# Mutating an antibody Fv against a Streptomyces STAS domain-containing protein

The starting design was an antibody Fv seated against a mostly helical patch of a STAS domain-containing protein from Streptomyces. All structures and binding changes here were computed, not measured. Numbering is sequential along each chain.

Target: MPTPHATPASDVAHDPGADAAPGVIVISSCTTLGTTLVVHLAGEIDHYSAAPLRALLASAADIGCTGLVLDTARVAFCDSGFLAVLDRWPRHGRRLRLVNRSRPVQRLLNAAAARQQPSRACAPTSAATS

Starting design: VH: QVQLQESGPGLVKPSETLSLTCTVSGFSVSDYDLHWVRQAPGKGLEWLGVIESDGDTNYNTPFTSRLTISVDTSKNQFSLKLSSVTAADTAVYYCARSYSTYLAHWGQGTLVTVSS VL: EIVLTQSPDFQSVTPKEKVTITCRASQSLFFILHWYQQKPDQSPKLLIKHASTLESGIPSRFSGSGSGTDFTLTINSLEAEDAATYYCQQLFSLQMTFGQGTKLEIK

In CDR-H3, heavy S100, T101 and Y102 hydrogen-bonded to the target's A58 backbone, S59 and D62, respectively. Light H50 also bonded to D62, while light F30, F31, I32 and F92 covered a largely nonpolar surface including target I27, P52, L56 and I63.

## Heavy D56->T / light I32->Q

Heavy D56 had no steady target contact, while light I32 packed against target L56 and S59. Binding was evaluated for this pair, which was predicted to hurt badly. No reliable pose emerged. A polar amide probably suited the leucine surface poorly, though neither mutation was tested alone.

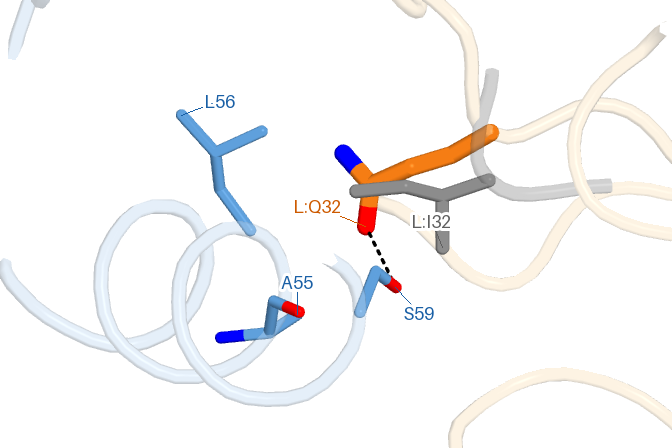
Light I32->Q beside target A55, L56 and S59, with the old side chain gray, the new one orange and target residues blue. These views use one predicted model apiece and draw its polar contacts as dashes; the text goes by what most predictions agree on, which may be fewer bonds.

## Light I32->Y / light F92->I

Light I32 touched target L56 and S59, and light F92 rested on target I27 and P52. The predicted effect on binding was strongly negative. The Fv could not be placed confidently, perhaps because tyrosine needed more room than isoleucine.

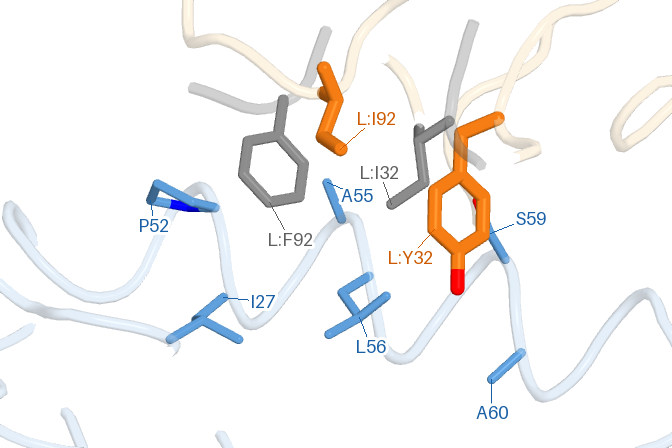
Light F92->I and I32->Y near target I27, P52, L56 and S59.

## Heavy Y102->F / light F92->Q

Heavy Y102 hydrogen-bonded to target D62, and light F92 covered target I27 and P52. With these mutations, the modelled association seemed to deteriorate sharply, leaving the pose uncertain. Phenylalanine lacks tyrosine's hydroxyl and glutamine is less hydrophobic than a phenyl ring, so either could have contributed.

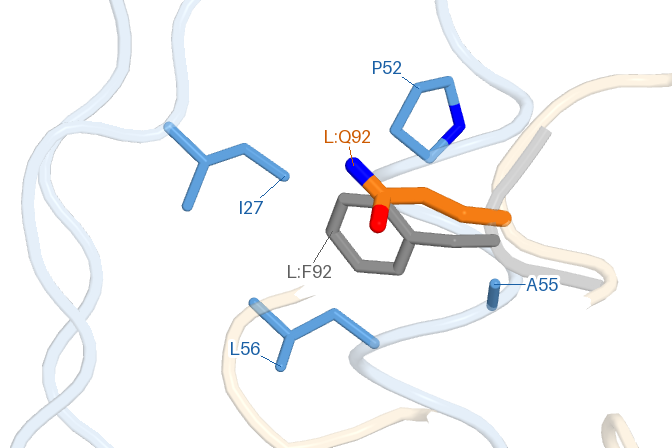
Light F92->Q near target I27, P52, A55 and L56.

## Heavy Y102->L / light F30->P

Heavy Y102 bonded to target D62, while light F30 lay across target I27, S29 and C30. After these mutations, predicted affinity was much lower. There was no dependable pose to inspect, but leucine's side chain cannot hydrogen-bond, and proline may have distorted CDR-L1.

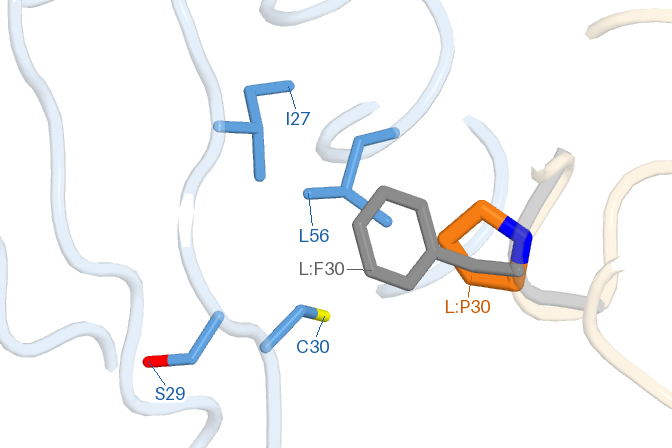
Light F30->P near target I27, S29, C30 and L56.

## Heavy Y99->R / light F92->H

Heavy Y99 leaned on target D62, and light F92 on target I27 and P52. When introduced, this pair impaired predicted binding. Arginine found no steady partner, and histidine kept only P52. Thinner packing at both positions was a plausible cause.

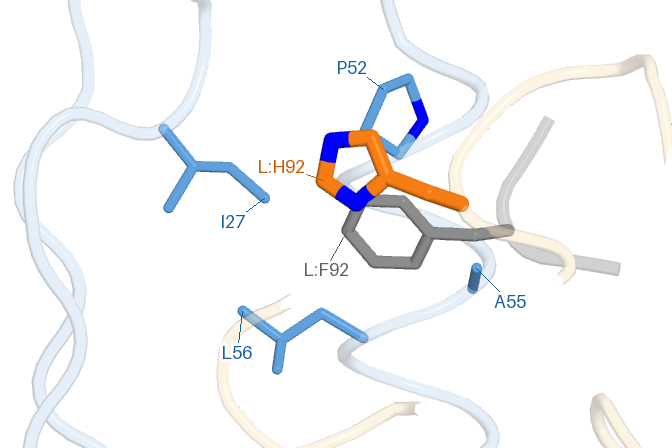
Light F92->H near target I27, P52, A55 and L56.

## Heavy S100->Q / light S93->G

Heavy S100 bonded to the target's A58 backbone and touched D62, while light S93 only grazed target A51. On evaluation, the pair hurt predicted binding. The placement was unreliable. Glutamine may have been too long, or glycine may have loosened CDR-L3.

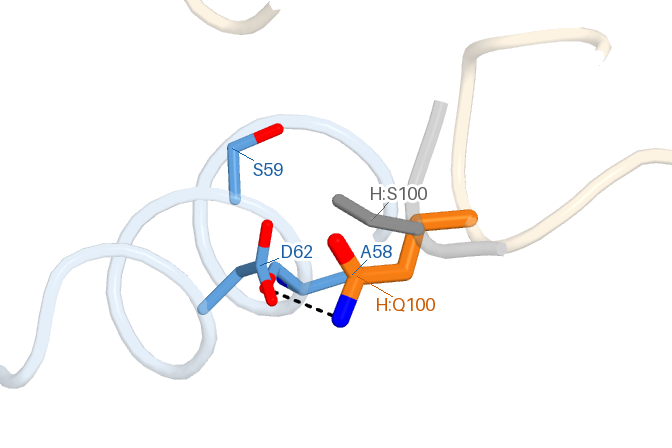
Heavy S100->Q near target A58, S59 and D62.

## Heavy S100->W / light I32->R

Heavy S100 met target A58 and D62, and light I32 met target L56 and S59. The computed effect on binding was strongly negative. The model put the Fv elsewhere, without confidence. Both replacements were probably too bulky to sit so close to the helix.

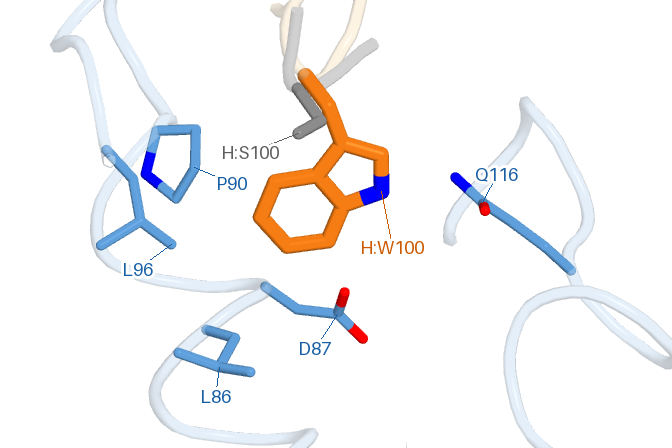
Heavy S100->W near target L86, D87, P90, L96 and Q116, with the old binder laid onto the new pose.

## Heavy Y102->E / light F31->L

Heavy Y102 bonded to target D62, and light F31 spanned target L56, S59 and I63. With this pair, the predicted association seemed to deteriorate greatly, and no convincing pose remained. Glutamate could have repelled D62, while leucine may have covered less of the helix.

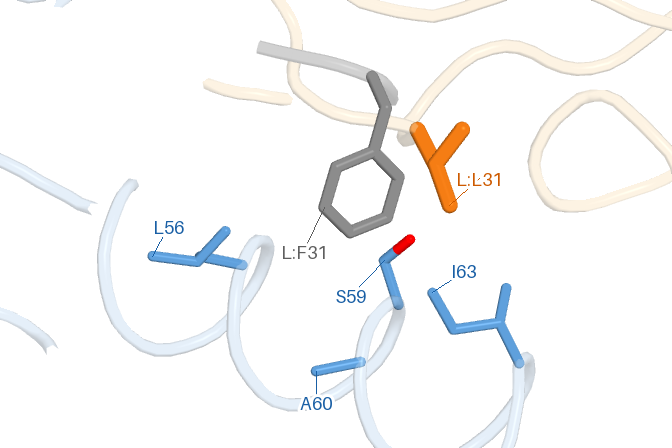
Light F31->L near target L56, S59, A60 and I63.

## Heavy S100->A / light F92->L

In the starting design, still the current lead, heavy S100 contacted target A58 and D62, and light F92 contacted target I27 and P52. After these mutations, predicted affinity was higher, and both were carried forward.

Alanine gave up the backbone hydrogen bond but packed against A58 and D62. Leucine kept P52, and light H50 gained a hydrogen bond to target S59. The smaller nonpolar side chains may have let the Fv settle better, although the credit could not be divided.

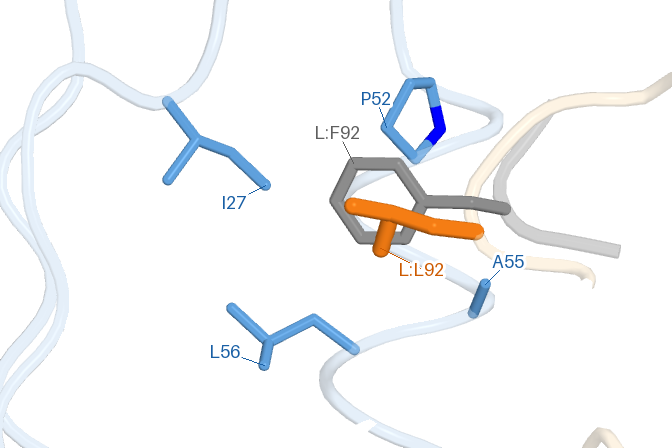
Light F92->L near target I27, P52, A55 and L56.

## Heavy A100->V / light F31->H

Heavy A100 touched target A58 and D62, and light F31 now covered target L56, S59, A60 and I63. When introduced into the current lead, the pair severely impaired predicted binding.

Valine added contact with S59, while histidine traded the broad packing for a hydrogen bond to that serine. The pose shifted, bringing light F30 onto target L56 and light I32 onto target A55, and heavy T101 lost its S59 bond. The gains apparently could not repay the losses.

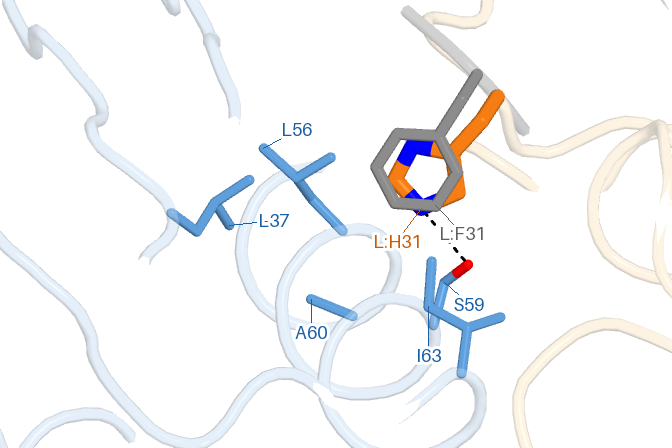
Light F31->H near target L37, L56, S59, A60 and I63.

## Light F30->S / light F31->L

Light F30 rested on target I27 and C30, and light F31 on target L56, S59, A60 and I63. Binding was evaluated for this variant and was predicted to suffer greatly. No trustworthy pose was found, probably because losing both rings removed too much hydrophobic surface.

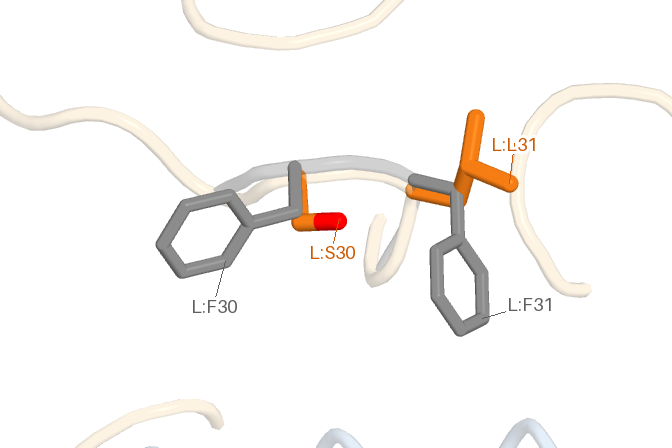
Light F31->L and F30->S, with the old binder laid onto the new pose and no target residue close enough to draw.

## Light F30->M / light I32->T

Light F30 touched target I27 and C30, and light I32 touched target L56 and S59. The effect on predicted binding was strongly negative.

Methionine kept the ring's contacts and, like light L92, reached L56. Threonine only brushed L56 and S59, and light H50 lost its S59 bond. That suggested poorer packing at light 32, without clearing methionine.

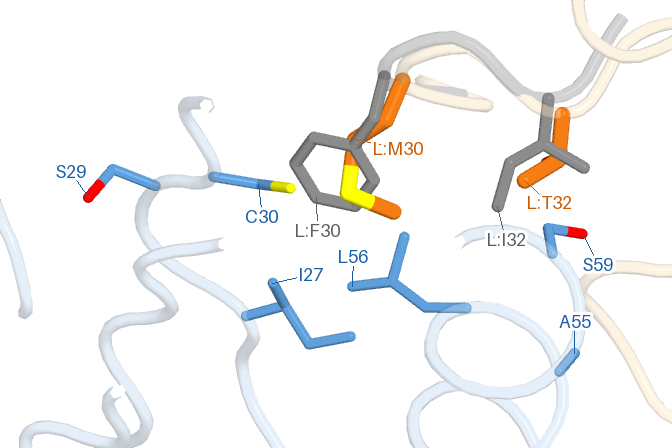
Light F30->M and I32->T near target I27, C30, L56 and S59.

## Heavy Y99->R / light S52->N

Heavy Y99 packed against target D62, while light S52 had no consistent contact. After these mutations, expected affinity was higher, and the variant became the current lead.

Arginine formed a salt bridge with D62, and asparagine made no steady contact, so charge pairing was the likelier explanation. The same arginine had found no partner alongside light F92->H, suggesting that its value depended on the surrounding interface.

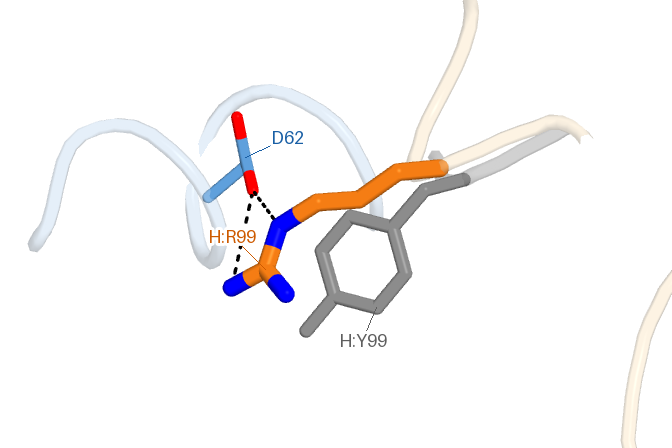
Heavy Y99->R beside target D62.

## Light I32->V / light T53->I

Light I32 lay against target L56 and S59, while light T53 had no stable contact. With this pair, the modelled association seemed to improve, and both mutations were kept.

Valine retained S59, light L92 picked up L56, and the new isoleucine reached target I63. A wider hydrophobic footprint may explain the gain. Valine resembles threonine in shape but lacks its hydroxyl, hinting that polarity mattered at light 32.

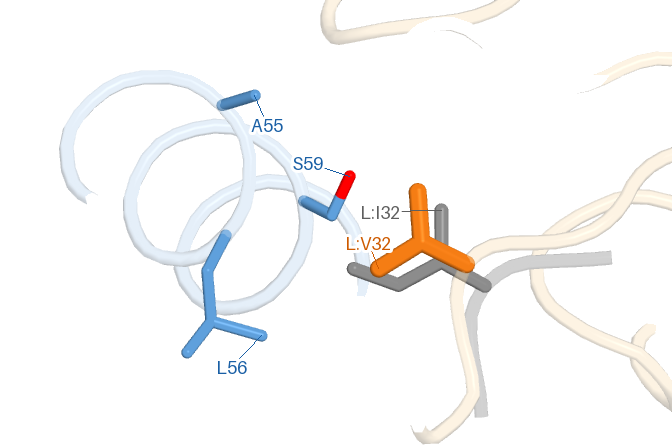
Light I32->V near target A55, L56 and S59.

## The final design and what the target wants

The best design carried heavy Y99->R / S100->A and light I32->V / S52->N / T53->I / F92->L. Its predicted binding was far better than the starting design's, with a confidently modelled interface.

Final design: VH: QVQLQESGPGLVKPSETLSLTCTVSGFSVSDYDLHWVRQAPGKGLEWLGVIESDGDTNYNTPFTSRLTISVDTSKNQFSLKLSSVTAADTAVYYCARSRATYLAHWGQGTLVTVSS VL: EIVLTQSPDFQSVTPKEKVTITCRASQSLFFVLHWYQQKPDQSPKLLIKHANILESGIPSRFSGSGSGTDFTLTINSLEAEDAATYYCQQLLSLQMTFGQGTKLEIK

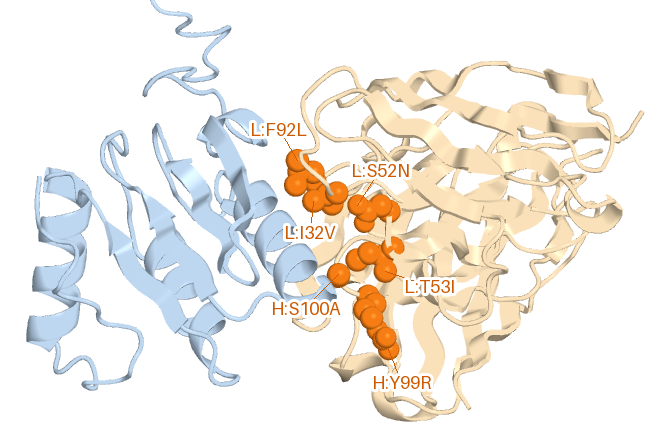
The whole final complex, with the target pale blue, the binder pale orange and side chains that differ from the start as orange spheres.

The predictions favored hydrophobic light-chain coverage: F30 over target I27 and C30, F31 along target L56, A60 and I63, I53 on target I63, L92 on target P52 and L56, and L94 on target A51. Close to the helix, they favored small nonpolar residues, alanine at heavy 100 and valine at light 32.

They also favored hydrogen-bond partners for target S59 (heavy T101) and D62 (heavy Y102 and light H50). Arginine at heavy 99 may help, although its salt bridge was not among the final contacts.

They disfavored polar or bulky residues at light 32, polar ones at light 92, larger ones at heavy 100, and replacing light F30, light F31 or heavy Y102. Since every variant paired two mutations, these single-position preferences remain inferences.